# Designing a minibinder for a gluconate 2-dehydrogenase subunit 3 family protein

The target is a gluconate 2-dehydrogenase subunit 3 family protein from unclassified Flavobacteriaceae.

Target sequence: MKRRKAIQTITLGVGGFGLLNYCKSSPKAYHILEEKNQKLVALLTEAILPAKSEEFPTPESRMEFILNQIGGNMSEEDFEGYKQGLDTFQGLVERTFLKPYEALDYDIQNYTIQRALGHPGELGYFMRKNRQWSLRHFMTSERYMTEYLNYEFIPNRYLGCVSA

Starting binder: MSALKYLVKRFHYYFERGNFKRAMEVLDALALIYEEEGDEDIKFLVDMLLFALELKEAKEEENQ

Folding the sequences together gives this model.
């Protein structure tokens, strides 16, 4: 009750402050994923792990979360490898099926993800990052934390406080 | 046209017509290309086409 009000207040306060000038451009704003590629990543990450945003609301949408990871947490080398893996994925699917990923049957779409996850090189890196971000984003939902993790006896959360 | 591109088109020709025996023969030829070249991208392509073939065969058996 009080915790939920504080969370909502903090979120609204950030959004309502007009503090855009304080959030002046990040040095990593140049890590930009084009809109068509954002749509592909959204489809892939949803296929890997559905966000179910109505049942499991999160502070950020799936793509907002991923774009923040790209802009804030990736080196230039890792981002370049991610983009090359994305291009390789699109090219391989189109070479294989003579149509884009979006036009494939769902069973085929899911299998291409499975095969890409185990691929060596940048294709596999790309797909494993998508899976990692899908999982990390889903785990930011409050409902997941309260219903599935059972906060009271999570081992090692306060290891130093158990019996120092 | 490269041998890879040609064989992929031949696979789809037989695959769309339900000639799974001929489609598999084309797939075997594609597999030989990746064995000779060691190209993991070709292996990925072959694995995807094999899955699509098996899926369509299974669906046609269920659909009578």
């Amino acid at each position: 009750m009080k915790r939920r009000k504080a969370i909502q207040t903090i979120t609204l306060g950030v959004g309502g402050f007009g503090l855009l000038n304080y959030c002046k451009s990040s040095p990593k704003a140049y890590h930009i994923l084009e809109e068509k590629n954002q749509k592909l990543v959204a489809l892939l990450t949803e296929a890997i792990l559905p966000a179910k945003s109505e049942e499991f609301p999160t502070p950020e949408s799936r793509m907002e979360f991923i774009l923040n990871q790209i802009g804030g947490n990736m080196s230039e080398e890792d981002f370049e490898g991610y983009k090359q893996g994305l291009d390789t994925f699109q090219g391989l699917v189109e070479r294989t099926f003579l149509k884009p990923y979006e036009a494939l049957d769902y069973d085929i779409q899911n299998y291409t993800i499975q095969r890409a996850l185990g691929h060596p090189g940048e294709l596999g890196y790309f797909m494993r990052k998508n899976r990692q971000w899908s999982l990390r984003h889903f785990m930011t939902s409050e409902r997941y934390m309260t219903e599935y993790l059972n906060y009271e006896f999570i081992p090692n959360r306060y290891l130093g406080c158990v019996s120092a | 046209m490269s041998a890879l591109k040609y064989l992929v088109k031949r696979f789809h020709y037989y695959f769309e017509r339900g000639n799974f025996k001929r489609a598999m023969e084309v797939l075997d030829a594609l597999a030989l290309i990746y064995e000779e070249e060691g190209d993991e991208d070709i292996k990925f392509l072959v694995d995807m086409l094999l899955f699509a073939l098996e899926l369509k065969e299974a669906k046609e058996e269920e659909n009578q």

Every structure and binding outcome here is computed, not measured.

## Trial 1: F51->E

The F51->E variant's predicted affinity is lower than that of the starting design, which is kept. F51, in the binder's third helix, rests against the target's I108 and Y111, whereas the variant cannot be placed reliably. A charged carboxylate probably suits this hydrophobic patch poorly.

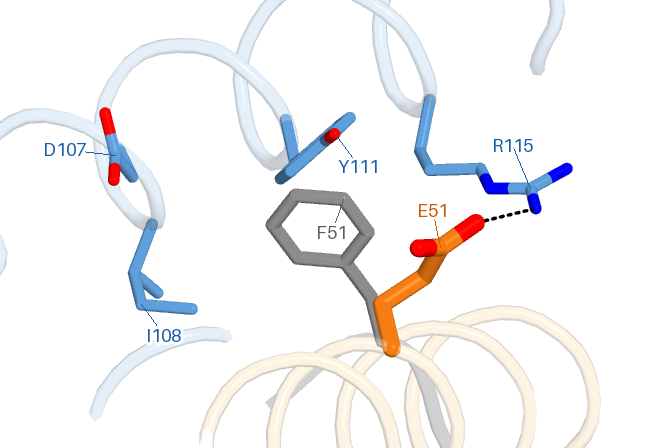
F51->E near the target's I108 and Y111, with the old side chain gray, the new one orange and target residues blue. Throughout, dashed lines are the polar contacts of just the one model drawn; the description keeps to bonds found in a majority of the models.

## Trial 2: L4->E, V8->S, L55->V, K59->F

With L4->E, V8->S, L55->V and K59->F applied, predicted binding is greatly reduced, so the starting design stays. In the first helix, L4 and V8 only graze the target around R95. In the third, L55 meets the target's D107 and I108, and K59 forms a salt bridge with its D105. The variant has no dependable binding arrangement, and no single replacement can be blamed.

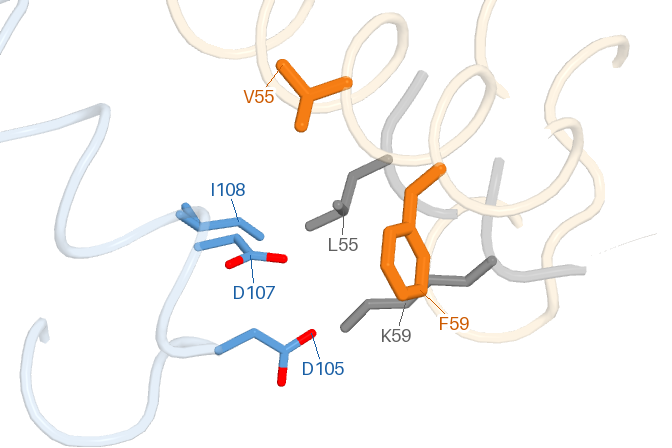
L55->V and K59->F beside the target's D105, D107 and I108.

## Trial 3: F44->Q

Grafting F44->Q onto the starting design is predicted to loosen its grip severely, and the replacement is dropped. The third helix's F44 nestles among the target's L92, R115, A116, H119 and L123. With glutamine, the model finds no convincing fit, suggesting that this pocket needs a large nonpolar side chain.

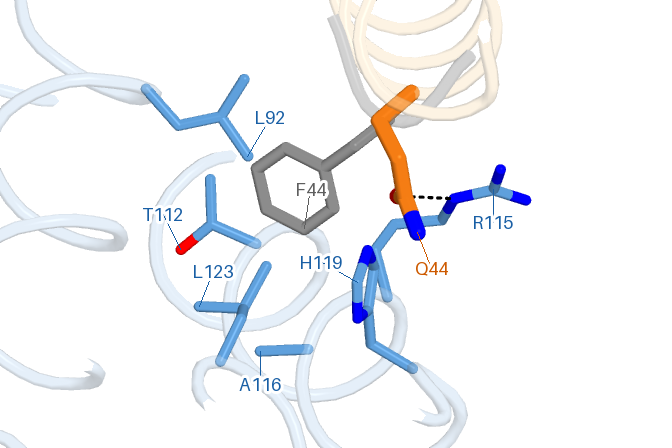
F44->Q among the target's L92, R115, A116, H119 and L123.

## Trial 4: L45->R

Here L45->R is examined. Predicted binding is greatly enhanced, and the variant becomes the best design so far. Leucine touches only the target's T96. Arginine lies along L92, R95 and T96, hydrogen-bonding to T96 and to the backbone of R95. These bonds and the broader contact apparently outweigh the nearby positive charge of R95. Elsewhere, the binder's A52 gains contact with the target's I108, while L55 loses contact with D107.

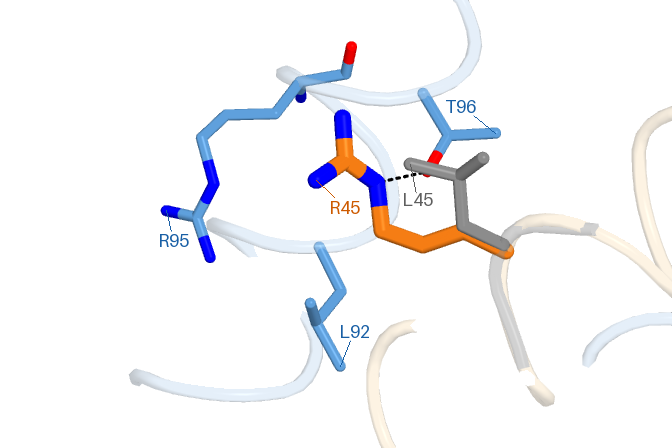
L45->R beside the target's L92, R95 and T96.

## Trial 5: R45->K

The R45->K variant's computed affinity is far below that of the best design so far, so arginine stays. Lysine preserves the charge but yields no reliable complex. The likely difference is arginine's flat guanidinium group, which can donate hydrogen bonds in several directions and so engage both R95 and T96 on the target.

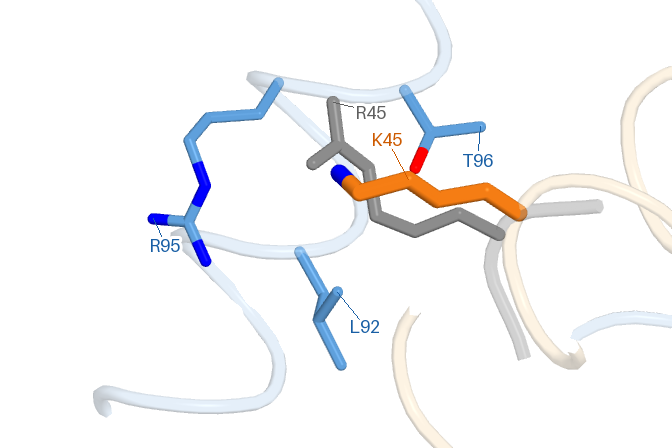
R45->K next to the target's L92, R95 and T96.

## Trial 6: H12->S

With H12->S applied, binding is expected to fall steeply, and histidine is retained. From the first helix, H12 hydrogen-bonds to the backbone of the target's T96 and leans against F97 and L98. Serine merely brushes L98. It is polar too, but seems too short to make the bond or cover this loop.

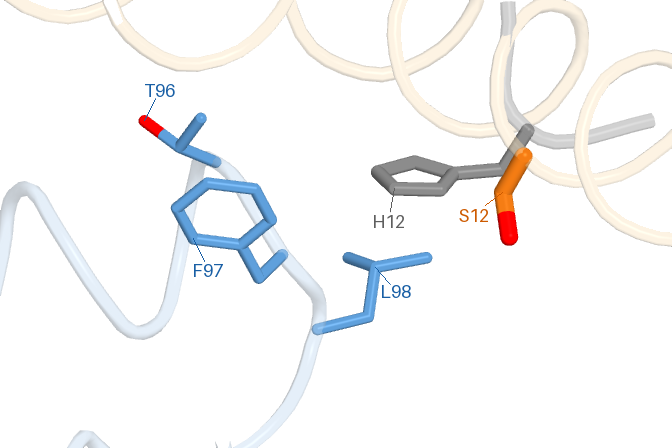
H12->S facing the target's T96, F97 and L98.

## Trial 7: V8->A, E40->Q, D47->E, A52->P

Grafting V8->A, E40->Q, D47->E and A52->P onto the best design so far sharply loosens its modelled grip, and none is kept. Before the change, V8 contacts the target's T96, E40 its H119 and P120, and A52 its I108, while D47 pairs with its R115. Afterwards, the binder's position is uncertain. Proline may disrupt the third helix, but its effect is not isolated.

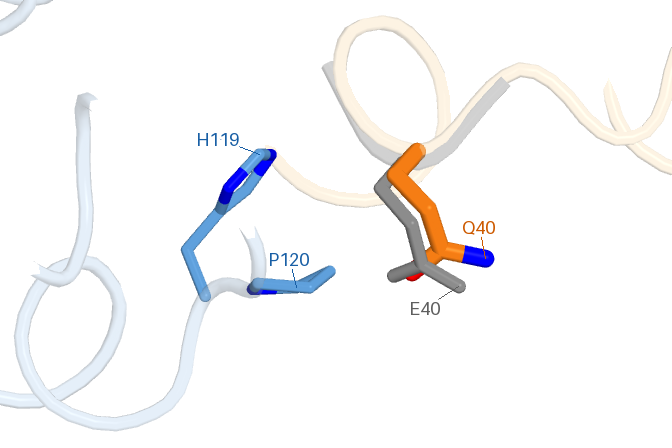
E40->Q near the target's H119 and P120.

## Trial 8: K5->E

Here K5->E is examined. Predicted binding is enhanced, making this the best design so far. K5, in the first helix, has no lasting contact with the target. Glutamate settles against the target's R95 and forms a salt bridge with it. Reversing the charge plausibly helps by giving that arginine a complementary partner.

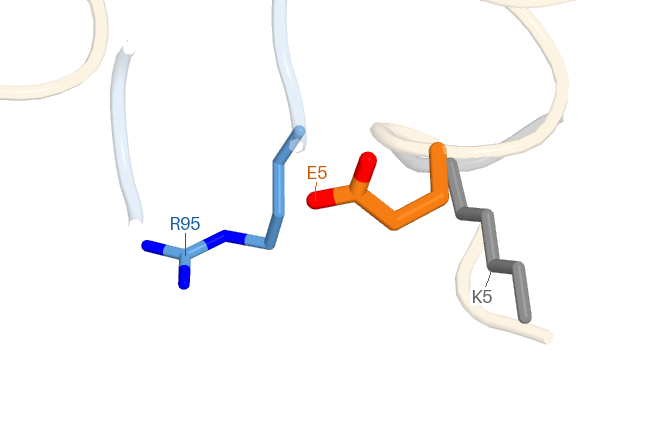
K5->E beside the target's R95.

## Trial 9: D41->W

The D41->W variant's predicted affinity is lower than that of the best design so far, so aspartate stays. D41, early in the third helix, touches the target's L92 and hydrogen-bonds to H119. Tryptophan spreads across T88, L92, H119 and L123 but gives up that bond. The binder's E40 also loses contact with the target's H119 and P120, and E5 no longer rests against R95. The added surface apparently does not repay these losses.

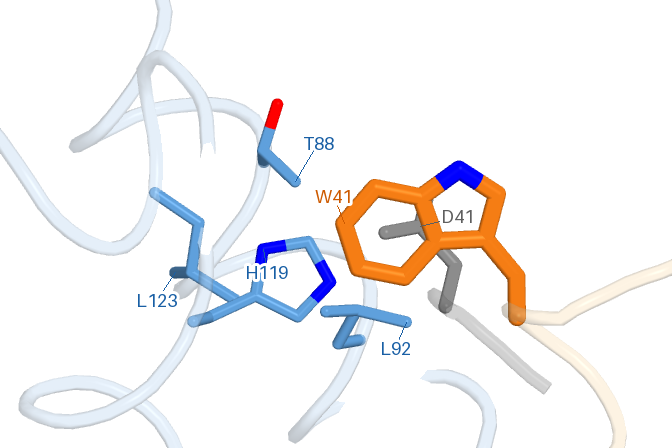
D41->W among the target's T88, L92, H119 and L123.

## Trial 10: F15->A

With F15->A applied, predicted binding is roughly maintained, and the best design so far stands. Neither side chain at this first-helix position engages the target consistently, which probably explains why the ring can go. The binder's D47 makes added contact with the target's R115, without evident benefit.

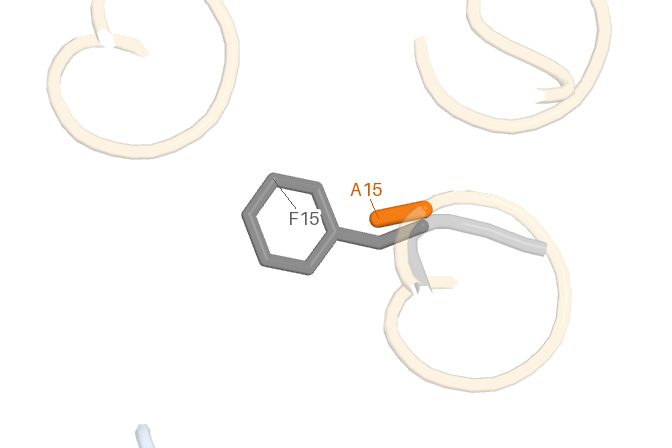
F15->A, with no target residue close enough to be drawn.

## Trial 11: M48->L

Grafting M48->L onto the best design so far improves its predicted grip, and the replacement is carried forward. Methionine, midway along the third helix, contacts the target's T96, F97 and T112. Leucine keeps F97 and T112 and trades T96 for Y111 and R115, while the binder's L55 loses touch with I108. The branched, less flexible side chain may fit this hollow more snugly.

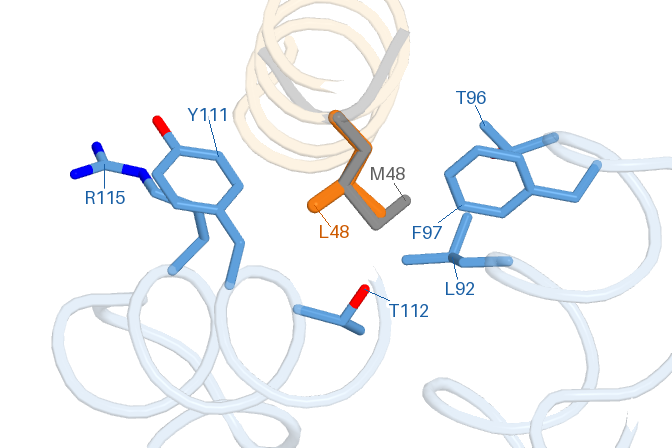
M48->L surrounded by the target's T96, F97, Y111, T112 and R115.

## Trial 12: F44->L

Here F44->L is examined. Computed binding is greatly diminished, so phenylalanine stays. Leucine still meets the target's L92 and R115 but no longer reaches A116 or L123. Other contacts shift too, and the binder's E5 loses its salt bridge with the target's R95. Together with the glutamine result, this suggests that the pocket needs the ring's size and shape as well as nonpolar character.

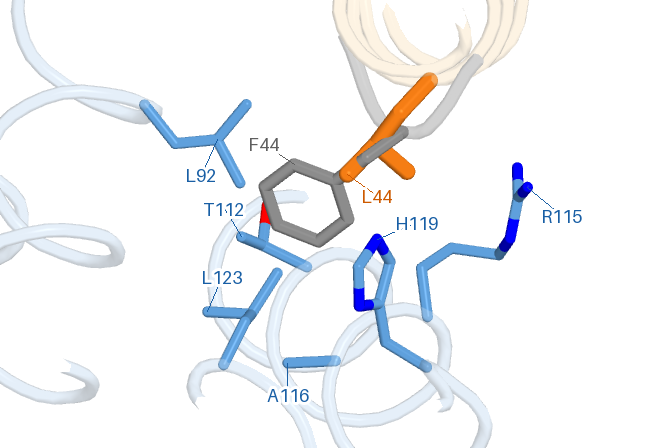
F44->L amid the target's L92, R115, A116 and L123.

## Trial 13: E60->A

The E60->A variant's predicted affinity is about the same as that of the best design so far, and it is not adopted. Near the end of the third helix, neither glutamate nor alanine holds a contact with the target, so there is presumably little to gain or lose.

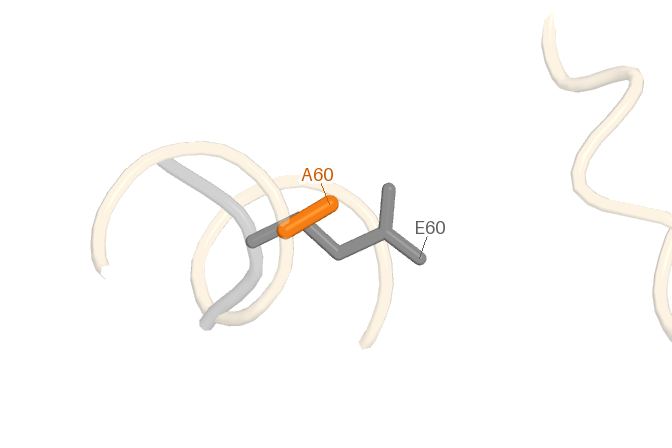
E60->A, with no target residue near enough to show.

## Trial 14: E5->R, D41->E, R45->Y, D47->Q

With E5->R, D41->E, R45->Y and D47->Q applied, predicted binding is much reduced, and all are discarded. The original residues supply salt bridges to the target's R95 and R115 and hydrogen bonds to its R95, T96 and H119. The variant cannot be positioned with any certainty. Disturbing so much polar pairing at once is a plausible cause, though each replacement's share is unknown.

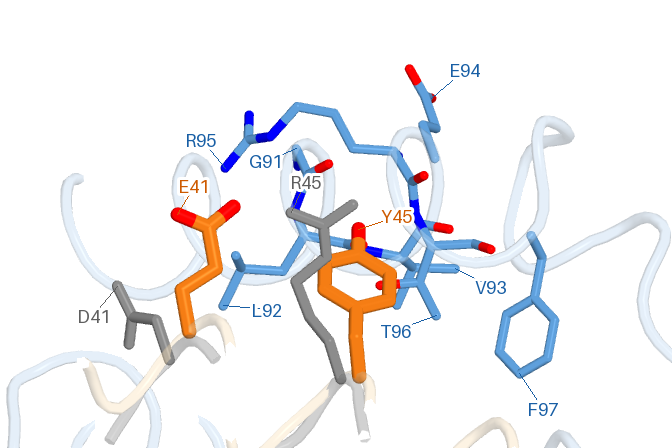
R45->Y and D41->E near the target's L92, R95 and T96, with the variant laid onto the earlier design's pose.

## Trial 15: F51->W

Grafting F51->W onto the best design so far loosens its predicted grip, so F51 remains. Phenylalanine now lies against the target's D107, I108 and Y111, whereas tryptophan keeps only Y111. The larger ring seems unable to sit as well on this patch. Since glutamate also fares worse, both shape and hydrophobicity probably matter here.

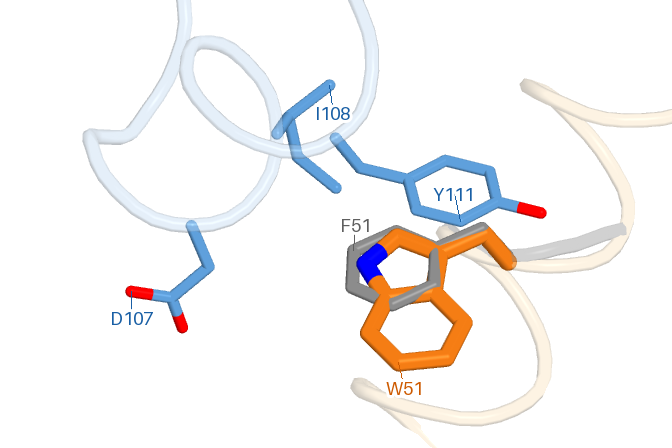
F51->W beside the target's D107, I108 and Y111.

## Trial 16: E5->R, V8->I, F51->L, L55->F

Here E5->R, V8->I, F51->L and L55->F are examined. Modelled binding is strongly diminished, and the set is dropped. E5 pairs with the target's R95, V8 touches its T96, and F51 and L55 both meet its D107. No trustworthy complex emerges for the variant. Charge repulsion at position 5 and loss of the ring at 51 could both contribute, but neither is tested alone.

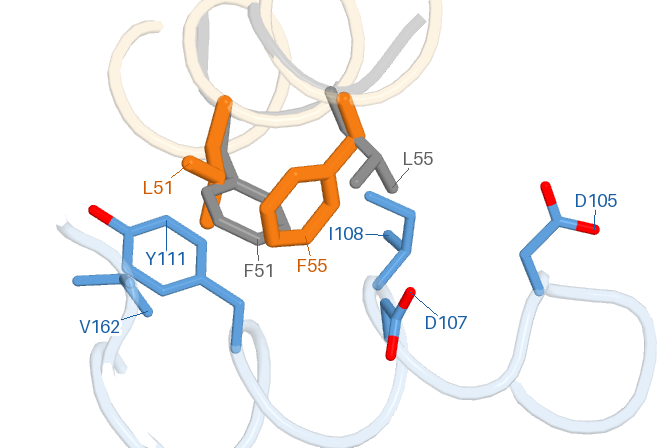
F51->L and L55->F near the target's D105, D107, I108 and Y111.

## Trial 17: E40->M

The E40->M variant's computed affinity is about equal to that of the best design so far, which stays unchanged. At the start of the third helix, both side chains lie against the target's H119 and P120, and the binder's F44 regains contact with H119 in the variant. The charge at position 40 therefore appears dispensable.

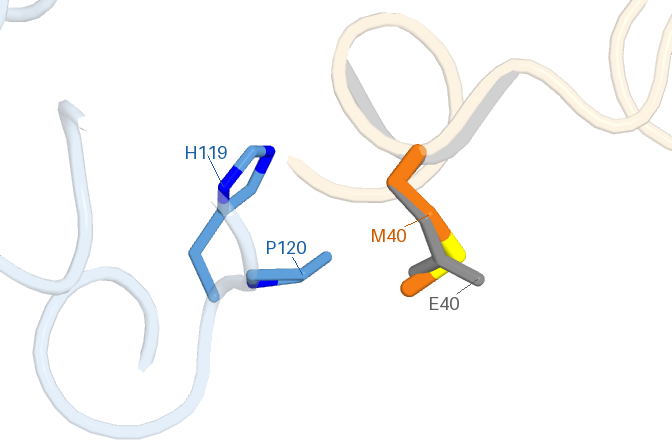
E40->M by the target's H119 and P120, with the old binder laid onto the new pose.

## Trial 18: R45->E, L48->N, F51->L, L55->Y

With R45->E, L48->N, F51->L and L55->Y applied, binding is expected to be greatly reduced, and none is carried forward. These third-helix positions span the target from L92 and R95 through F97 to D107 and Y111, and the variant finds no credible placement. Glutamate cannot donate arginine's hydrogen bonds, and asparagine brings polarity to a largely nonpolar site, but the causes cannot be separated.

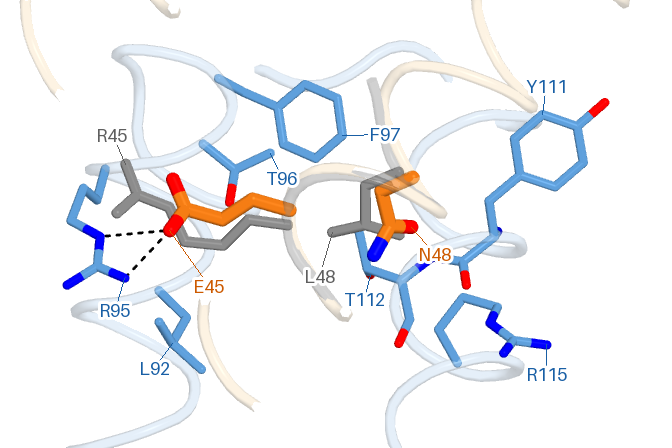
L48->N and R45->E near the target's R95, T96, F97, Y111 and T112.

## Trial 19: K9->H, E40->M, V46->I, L55->K

Grafting K9->H, E40->M, V46->I and L55->K onto the best design so far improves its predicted grip, and all are kept. H9 rests on the target's L98, which lysine only skims. K55 retains leucine's contact with the target's D107 and adds salt bridges to D105 and D107. M40 keeps the contacts with H119 and P120, and position 46 stays clear of the target. E40->M alone makes little difference, so the new contacts at 9 and 55 are plausible contributors, though neither is isolated.

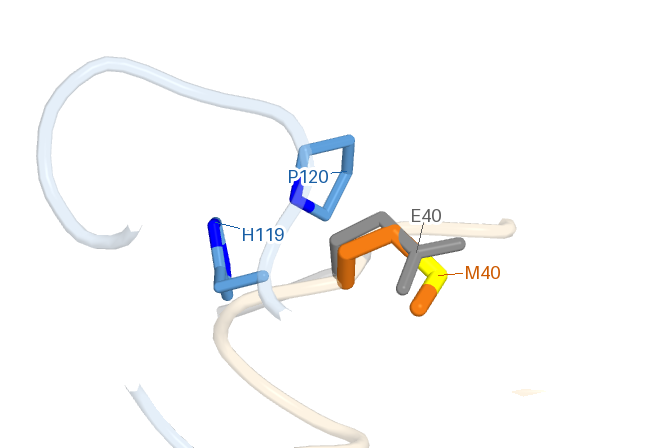
E40->M against the target's H119 and P120.

## The final design

The best design overall comes from trial 19 and is predicted to bind far better than the start, with a confidently modelled interface. It carries K5->E, K9->H, E40->M, L45->R, V46->I, M48->L and L55->K.

Final sequence: MSALEYLVHRFHYYFERGNFKRAMEVLDALALIYEEEGDMDIKFRIDLLLFALEKKEAKEEENQ

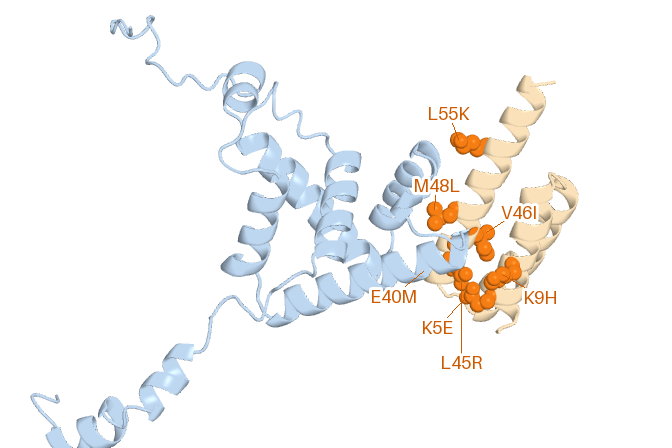
The final complex, with the target pale blue, the binder pale orange and side chains that differ from the start as orange spheres.

## What this target wants from a binder

The predictions favor a closely fitted nonpolar stripe along the binder's third helix: phenylalanine at 44 in the pocket formed by the target's L92, R115, A116 and L123, leucine at 48 against F97, Y111 and T112, and phenylalanine at 51 against I108 and Y111.

Around this stripe, they favor specific polar partners. Binder R45 bonds to the target's T96 and the backbone of R95, H12 to the backbone of T96, and D41 to H119, while E5 pairs with R95. The best design also sets D47 against the target's R115, K55 against D105 and D107, and H9 against L98, although their separate value is untested.

Binder positions 15, 40 and 60 tolerate the single replacements tried. The predictions argue against glutamine or leucine at 44, glutamate or tryptophan at 51, serine at 12, tryptophan at 41 and lysine at 45. On this target, neither extra bulk nor a similar charge appears to substitute for the right shape and hydrogen bonds.